A phenylalanine set among leucines, a few residues from a glutamate, is the most distinctive feature of this site on a helix-turn-helix protein from Halobacteroidaceae. The binder facing it was an 81-residue minibinder with three helices. None of the designs was made or assayed, so every structure and binding effect here is a prediction.

Target sequence: MDFADFINGYMDKNNLSYRKMGELCSISHAEISRLAKGKEPSIKTIDKISQGTEVARNRLLKLAGYLEDDTADKNLNQQLPEEVLKLLGEEELDFLIELSQDDQRQILLKESKKLSDEDLAKIIKIIKTFATEDDVPPK

Starting binder: SNAVRREIEKIIELLRIARSLLEKLREAKRRGDEEAVKIDSRILNAILGFIQYKFSGNSEVATEELIDEWVSIYREFIDVV

This is the structural model for those sequences.
């Protein structure tokens, strides 16, 4: 998914014309049209779109190709608790780091705040049932 | 078996670490350190997801006691963030 795909997808999902998208983001509708056709956004344009759509700035920077800083990979192990680094093997740590970078898990957390205690309890029963009825033998 | 026992002990340690991180998260929120809150939240959420995958992959480690602790932490986590 690139930045133009994001612009077109956001407008379609929210039933926004170029004009209404421009009003939301404080960007001219002509500029929205150029972005939808593949023009690379400036950082200032990304900031305005982030503010108007409430999409994370770093996600938009990544879609536009600005966020490719290799130092982020070096910092991930430094941000994990030392006890986790000692407890888990390399494959488990790689998976944990992938989970930490997964935006879908952050969205799930926000949606979980809307769940009642009853609904959350149902999810937990499903997890336990799922674990006992899986036929994959880990060993 | 010894393999299941080792996995259960690993999950117990991860749950203890998750509770410690939850307290760290609470402290970061109290002092208004929004960057630390984002980082610690992402790590805590990842640890909880990792434990969830362990439960899904092996019913022998998915004991009621461990699941109850996971839920307790997750509920407190939701309330903090």
């Amino acid at each position: 998914m690139d930045f133009a795909d994001f612009i077109n997808g956001y407008m379609d999902k929210n039933n926004l014309s170029y004009r209404k998208m421009g009003e939301l983001c404080s960007i001219s509708h002509a500029e929205i049209s150029r972005l939808a056709k593949g023009k690379e956004p400036s950082i200032k344009t990304i900031d305005k779109i982030s503010q108007g759509t409430e999409v994370a700035r770093n996600r938009l920077l990544k879609l536009a190709g600005y966020l490719e800083d290799d130092t982020a990979d070096k910092n991930l192990n430094q941000q994990l608790p030392e006890e986790v680094l000692k407890l888990l093997g390399e494959e488990e740590l790689d998976f944990l780091i992938e989970l930490s970078q997964d935006d879908q898990r952050q969205i799930l957390l926000k949606e979980s705040k809307k769940l009642s205690d009853e609904d959350l309890a149902k999810i937990i029963k499903i997890i336990k049932t799922f674990a006992t009825e899986d036929d994959v033998p880990p060993k | 078996s010894n393999a299941v026992r080792r996995e259960i002990e690993k999950i117990i340690e991860l749950l203890r670490i998750a509770r410690s991180l939850l307290e760290k998260l609470r402290e970061a929120k109290r002092r208004g350190d929004e960057e630390a809150v984002k980082i610690d939240s992402r790590i805590l959420n990842a640890i909880l997801g990792f434990i969830q995958y362990k439960f899904s992959g092996n019913s022998e480690v998915a004991t009621e006691e461990l699941i109850d602790e996971w839920v307790s932490i997750y509920r407190e986590f939701i309330d903090v963030v």

All mutations were in the binder. Each variant was built from, and compared with, the best design up to that point, called the parent sequence.

## Variant 1: Ile43→Glu + Ile78→Phe

Ile43, in helix 2, lay against target Gln79 and Leu80, while Ile78, in helix 3, met target Ser112 and Lys113. Binding was predicted to be far weaker than in the parent sequence. The variant could not be placed reliably, so its contacts were unknown. A charge beside a leucine or an oversized ring could each have been responsible.

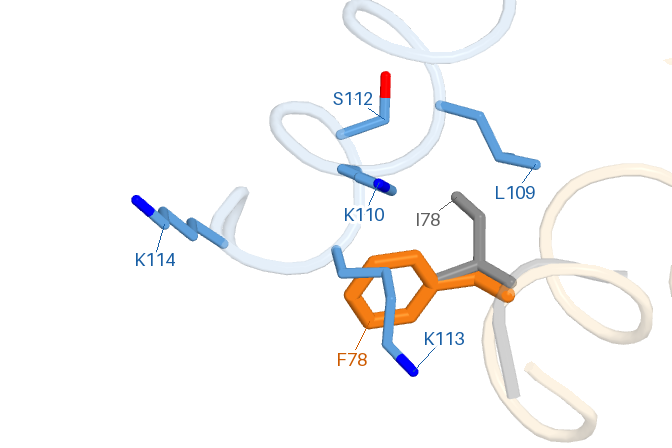
Ile78→Phe, overlaid on the parent's pose near target Leu109, Ser112 and Lys113, with the old side chain gray, the new one orange and target residues blue. In every panel, a dashed line is a polar contact in that particular model; a bond that most other predictions lack is treated as absent in the text.

## Variant 2: Glu64→Asp + Phe77→Leu

In helix 3, Glu64 grazed target Lys128 and Phe77 rested on target Leu109. The change helped predicted binding, and this became the parent sequence. Leu77 kept the Leu109 contact, so a ring seemed unnecessary there, and Asp64 only brushed target Lys125. Binder Arg75 gained a salt bridge to target Asp117, and the backbone of binder Ala62 a hydrogen bond to target Lys128. Helix 3 may have settled better, though neither mutation could be credited alone.

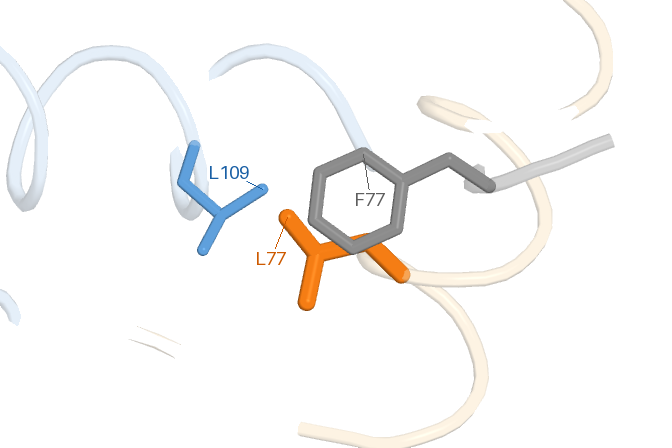
Phe77→Leu beside target Leu109.

## Variant 3: Tyr53→Ala + Ser56→Ile

In helix 2, Tyr53 covered target Phe95 and Leu99, and Ser56 touched target Ile127. The computed binding call was essentially unchanged, and the parent sequence stayed. Ala53 still reached Phe95 but not Leu99, and Ile56 remained on Ile127. The tyrosine ring appeared dispensable, unless the isoleucine made up for it.

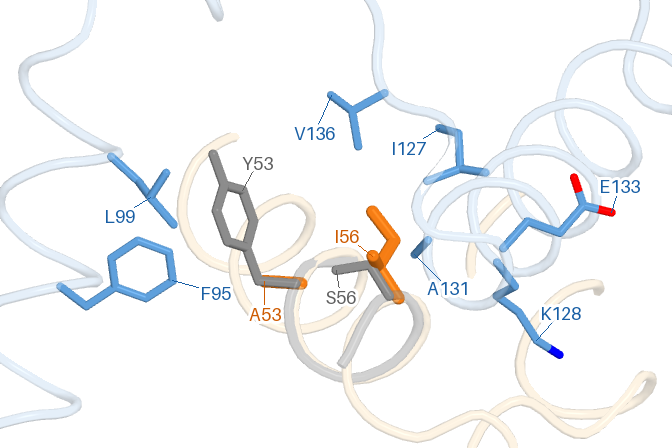
Tyr53→Ala + Ser56→Ile with target Phe95, Leu99 and Ile127.

## Variant 4: Asn45→Phe + Gln52→Phe + Ser56→Leu

Along helix 2, Asn45 hydrogen-bonded to target Arg105, Gln52 lay against target Ile124 and Ile127, and Ser56 also met Ile127. This variant's modelled hold on the target was much weaker than the parent's. The binder shifted, the new rings only skimmed target Leu109 and Ile123, and Leu56 found no lasting partner. Binder Tyr74 and Leu77 both came off Leu109. A phenylalanine side chain cannot replace asparagine's hydrogen bonds, and the combined bulk probably did not fit.

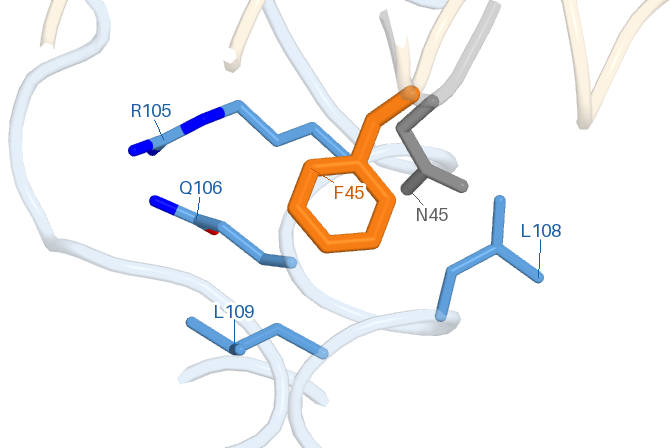
Asn45→Phe among target Arg105, Gln106, Leu108 and Leu109.

## Variant 5: Lys38→His + Phe50→Ile + Gln52→Met

Lys38 lay just within reach of target Glu68, Phe50 nestled against target Leu88, Glu92 and Phe95, and Gln52 touched target Ile124 and Ile127. These helix 2 changes badly hurt predicted binding. Ile50 contacted Phe95, Leu96 and Leu99 but no longer Leu88 or Glu92. Met52 kept only Ile127, and His38 made no consistent contact. A short, branched side chain may have filled the space at position 50 less well than a flat ring, but the other mutations could have contributed.

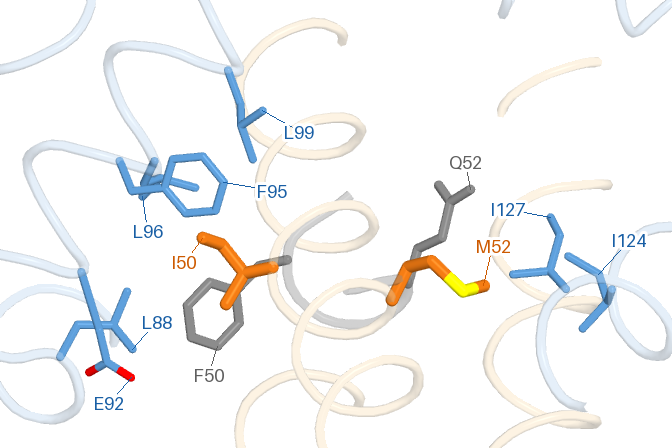
Phe50→Ile + Gln52→Met with target Leu88, Glu92, Phe95, Ile124 and Ile127.

## Variant 6: Tyr74→Ala

Tyr74, in helix 3, sat against target Leu109, Ser112 and Leu120 and hydrogen-bonded to the serine. Here the predicted call was a large loss relative to the parent sequence. Ala74 kept no stable contact, the binder moved, and its Ala62 and Ile67 lost target Lys128 and Ile124, respectively. Since this was a single mutation, it pointed to the tyrosine as an anchor, probably because its ring filled the space between the leucines.

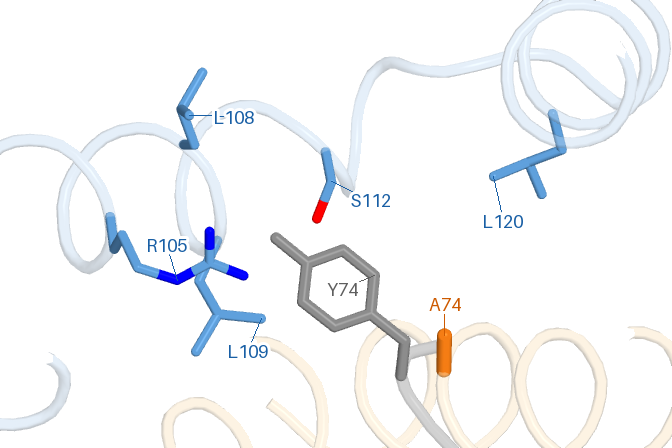
Tyr74→Ala facing target Leu109, Ser112 and Leu120.

## Variant 7: Ile67→His

Ile67, earlier in helix 3, leaned on target Ile124. The variant was expected to bind about as strongly as the parent sequence, which was retained. His67 lay against target Lys128 instead. The position seemed to accept a more polar residue, perhaps because another surface was within reach.

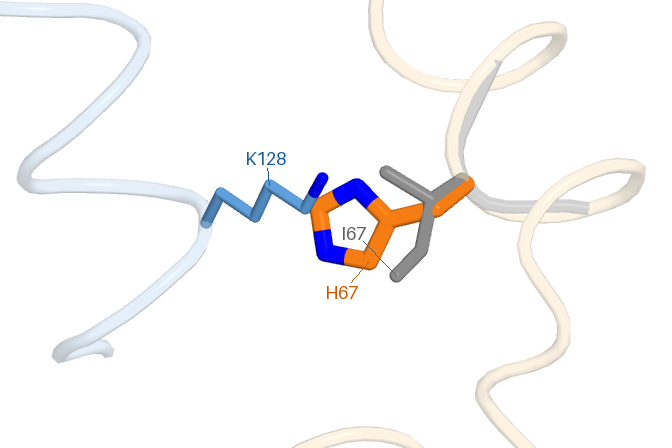
Ile67→His beside target Lys128, with the parent overlaid on the new pose.

## Variant 8: Glu13→Pro + Ile17→Val + Tyr53→Phe

In helix 1, Glu13 touched target Leu87 and Ile17 covered target Pro81, Glu83 and Val84. Tyr53 lay over target Phe95 and Leu99. The change was about neutral for predicted binding and was not kept. Pro13 still met Leu87, Val17 lost Val84, and Phe53 touched only Phe95. These contacts seemed forgiving, although proline usually destabilizes a helix and I would be wary of it in a real protein.

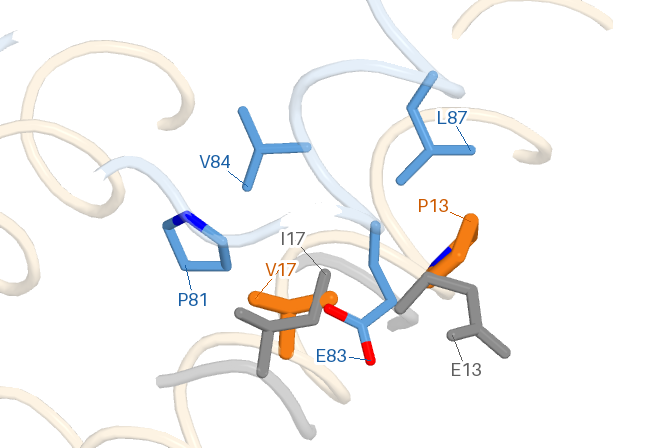
Ile17→Val + Glu13→Pro opposite target Pro81, Glu83, Val84 and Leu87.

## Variant 9: Lys54→Arg + Ile78→Leu

Lys54, in helix 2, formed a salt bridge with target Glu92, and Ile78 contacted target Leu109, Ser112 and Lys113. The computed call came out level with the parent sequence, which stayed in place. Arg54 made the same salt bridge and Leu78 touched the same residues, as might be expected when charge and hydrophobic bulk are preserved.

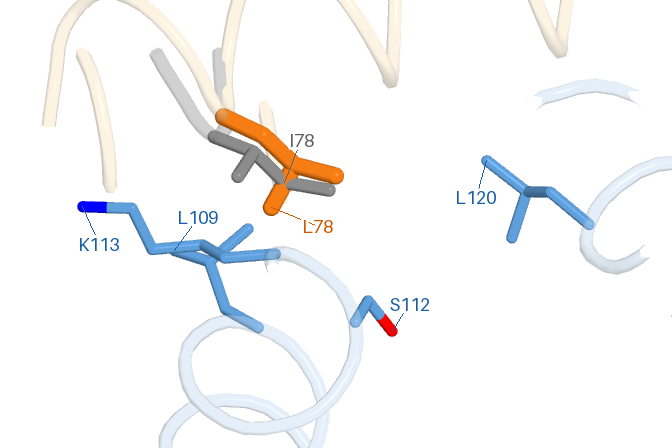
Ile78→Leu with target Leu109, Ser112 and Lys113.

## Variant 10: Ile17→Lys + Arg75→Ser

Ile17 rested on target Pro81, Glu83 and Val84. Arg75, in helix 3, paired with target Asp117 and hydrogen-bonded to the backbone of target Leu115. The modelled interaction was far weaker than in the parent sequence. Lys17 kept Pro81 and Val84 and even formed a salt bridge with Glu83. Ser75, however, lost both polar links, and binder Ile67 and Trp70 came away from target Ile124. A loosened helix 3 was the likelier cause, though the lysine could not be cleared.

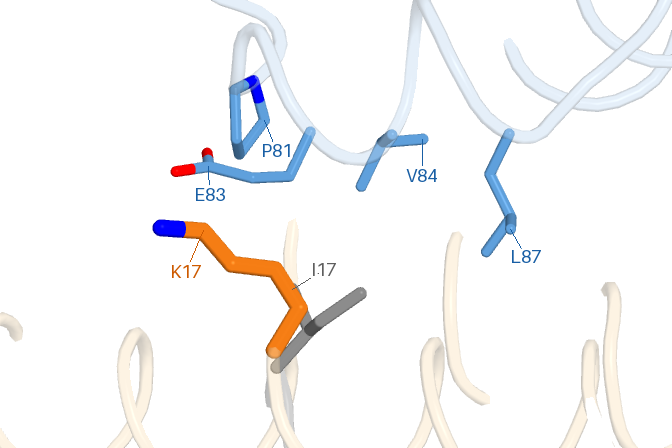
Ile17→Lys beside target Pro81, Glu83 and Val84.

## Variant 11: Lys38→Arg + Ala46→Gly + Tyr53→His

Lys38 skimmed target Glu68, Ala46 sat against target Leu99 and Ser100, and Tyr53 touched target Phe95 and Leu99. Together the changes helped predicted binding, giving a new parent sequence. Arg38 made fuller contact with Glu68, Gly46 had only faint contacts, and His53 kept Phe95. Binder Arg42 gained hydrogen bonds involving target Ser100 and Gln101, and binder Phe50 reached target Leu96. Smaller side chains may have let helix 2 sit closer, while arginine suited the acidic loop, but the contributions could not be separated.

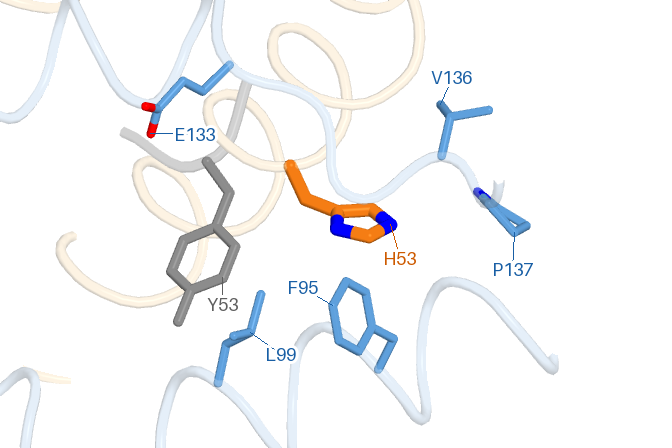
Tyr53→His near target Phe95 and Leu99.

## Variant 12: Glu13→Ala + Ile78→Val

Glu13 lay beside target Leu87, and Ile78 against target Leu109, Ser112 and Lys113. The predicted call was little changed, so the parent sequence stood. Both replacements kept those contacts. Position 13 again seemed not to need its charge, and valine appeared large enough at 78.

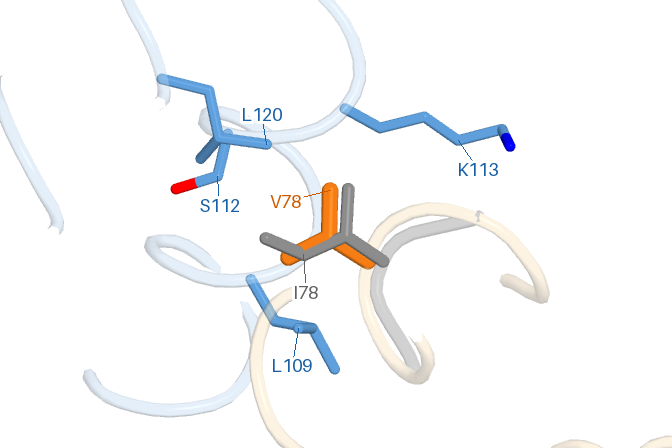
Ile78→Val with target Leu109, Ser112 and Lys113.

## Variant 13: Arg38→Lys + Ile43→Ala + Ile78→Ser

Arg38 touched target Glu68, Ile43 fitted against target Leu76, Gln79 and Leu80, and Ile78 spanned target Leu109, Ser112 and Lys113. This variant was computed to bind more weakly than the parent sequence. Lys38 stayed on Glu68, but Ala43 hardly reached Leu80 and Ser78 kept only Leu109. Binder Arg42 also lost its recently gained hydrogen bonds. Shrinking both isoleucines probably left hydrophobic surface poorly covered.

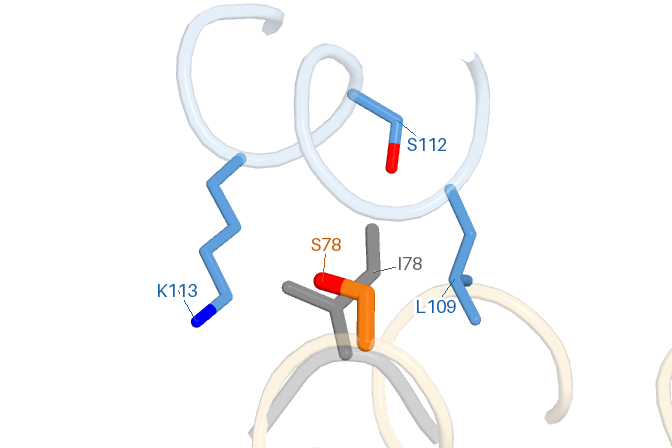
Ile78→Ser near target Leu109, Ser112 and Lys113, with the parent overlaid on the new pose.

## Variant 14: Ile39→Leu + Phe50→His + Val81→Leu

Ile39, in helix 2, met target Ala72 and Gln79, and Phe50 lay among target Leu88, Glu92, Phe95 and Leu96. The terminal Val81 touched target Leu109, with a backbone hydrogen bond to target Lys113. The change hurt predicted binding. Leu39 traded Ala72 for Leu76, Leu81 lacked the hydrogen bond, and His50 lost Phe95 and Leu96. I suspected the histidine most, as a smaller, polar ring is a poor match for such a greasy patch.

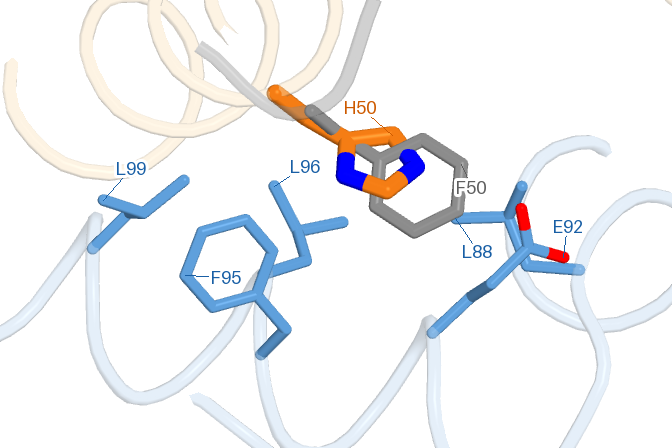
Phe50→His among target Leu88, Glu92, Phe95 and Leu96.

## Variant 15: Arg16→Gly + Ile43→Ala + Ile67→Ala

Arg16, in helix 1, grazed target Glu83, Ile43 contacted target Leu76, Gln79 and Leu80, and Ile67 now lay on target Lys128. The computed call was weaker binding than the parent's. Gly16 had no regular partner, and both alanines made only glancing contacts. Ile43→Ala had now appeared in two weakened variants, suggesting that its bulk mattered, though it was never tried alone.

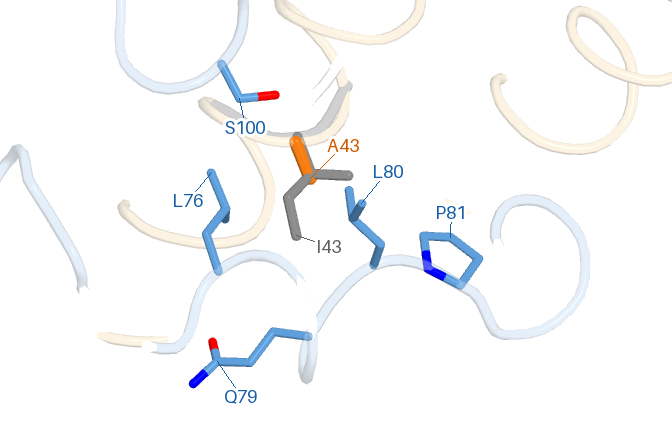
Ile43→Ala facing target Leu76, Gln79 and Leu80.

## Variant 16: Ile67→Met + Arg75→Phe + Ile78→Leu

In this parent, Ile67 touched target Lys128, Arg75 lay along target Ile124 without its earlier salt bridge, and Ile78 met target Leu109, Ser112 and Lys113. The variant's predicted grip was much weaker than the parent's. Yet Met67 added target Ala131, and both Phe75 and Leu78 added target Leu120, so the contacts did not explain the drop. Leu78 had been tolerated earlier, which shifted suspicion toward the other mutations.

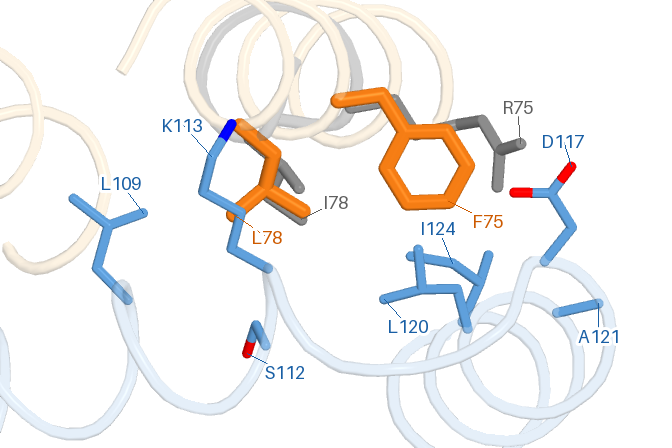
Ile78→Leu + Arg75→Phe near target Lys113, Asp117, Leu120 and Ile124.

## Variant 17: Phe55→Trp

Phe55, in helix 2, only brushed target Ala131. The change was roughly neutral for modelled binding and was not carried forward. Trp55 made firmer contact with Ala131, while binder Phe50 lost target Leu96. Covering a small residue at the rim apparently added little.

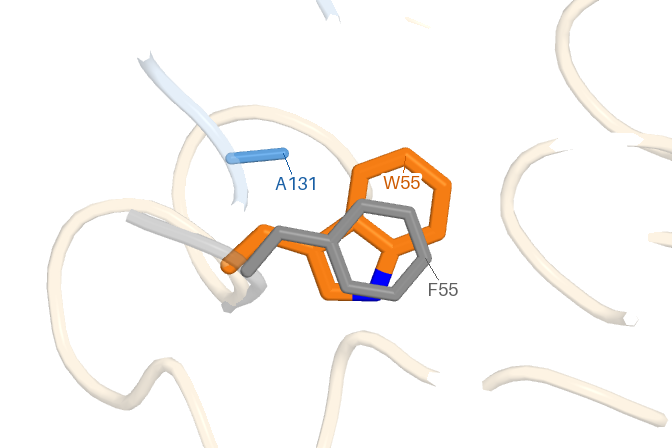
Phe55→Trp beside target Ala131.

## Variant 18: Asp68→Trp + Arg75→Met

In helix 3, Asp68 formed a salt bridge with target Lys128, and Arg75 rested on target Ile124. The predicted call was weakened relative to the parent sequence. Trp68 lay against Lys128 but could not pair with its charge, and Met75 touched target Leu120 and Ile124. The lost salt bridge was one plausible cause. Another was that arginine, with target Asp117 nearby, suited position 75 better than any uncharged replacement tried.

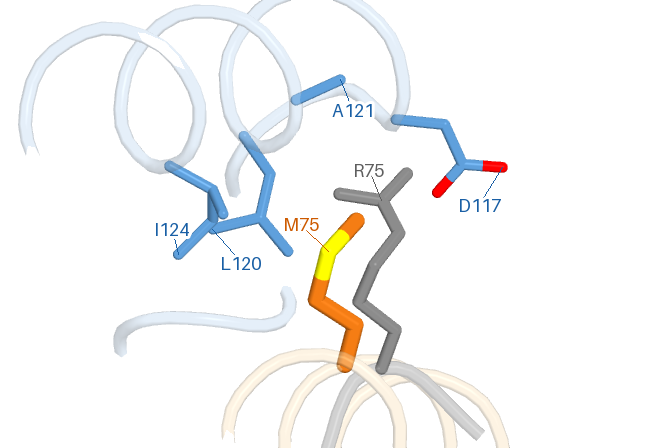
Arg75→Met near target Asp117, Leu120 and Ile124.

## Variant 19: Leu48→Tyr

Leu48, in helix 2, made only marginal contact with target Arg105. The variant was predicted to bind more strongly than the parent sequence, and it was kept. Tyr48 itself just grazed target Arg105 and Ile127. Binder Ser59 gained target Thr132 and binder Ile67 gained target Ala131, while binder Asn45 traded some hydrogen bonding to Arg105 for close packing. The benefit was probably indirect, through a small adjustment in fit.

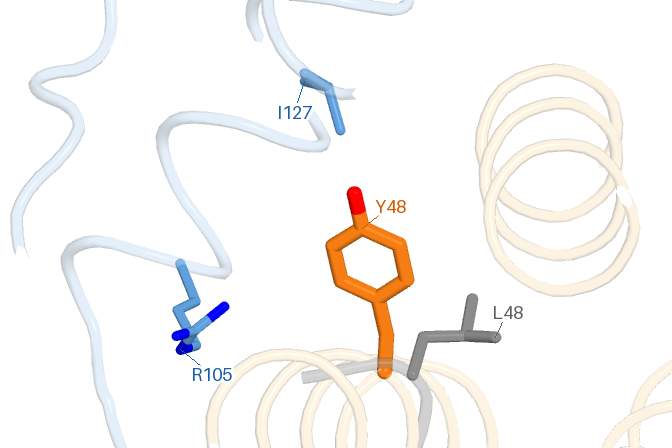
Leu48→Tyr near target Arg105 and Ile127.

## What the predictions favor

Variant 19 was the best design overall, with a confidently modelled interface and far better predicted binding than the start. It carried Lys38→Arg + Ala46→Gly + Leu48→Tyr + Tyr53→His + Glu64→Asp + Phe77→Leu.

Final binder: SNAVRREIEKIIELLRIARSLLEKLREAKRRGDEEAVRIDSRILNGIYGFIQHKFSGNSEVATDELIDEWVSIYRELIDVV

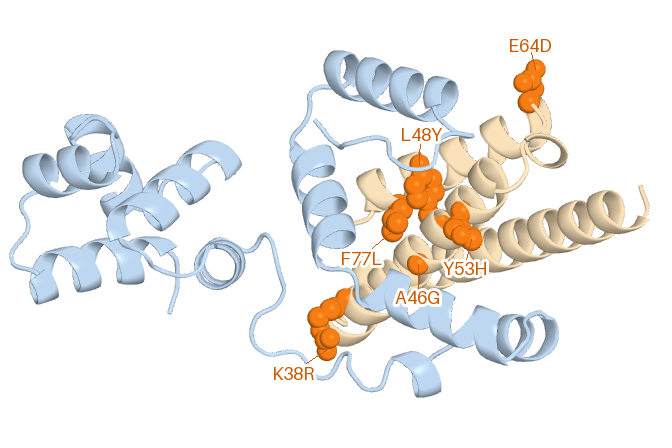
The final complex, with the target pale blue, the binder pale orange and the side chains that differ from the start as orange spheres.

The predictions favored hydrophobic anchors of the right size. The clearest was binder Tyr74 against target Leu109. Combined mutations gave less direct support for phenylalanine at binder position 50, by target Leu88, Phe95 and Leu96, and for isoleucine at 43, by target Leu76 and Leu80. Position 78 accepted isoleucine, leucine or valine, and leucine sufficed at 77.

Around those anchors, the favored design matched the target's charges. Binder Arg38 and Arg42 faced target Glu68 and Asp73, with Arg42 also reaching Asp103. Binder Lys10 and Lys54 paired with target Glu92, and binder Asp68 with target Lys128. Binder positions 13, 53 and 55 were permissive, and the best design combined glycine at 46 with tyrosine at 48.

The predictions argued against trimming the anchors or making them polar, and against loading positions 45, 52 and 56 with large hydrophobic residues together. Every variant that replaced Arg75 or Gln52 also fared worse, though always alongside other mutations. Extra hydrophobic contact was not enough in itself to improve predicted binding, least of all where it displaced a charged side chain.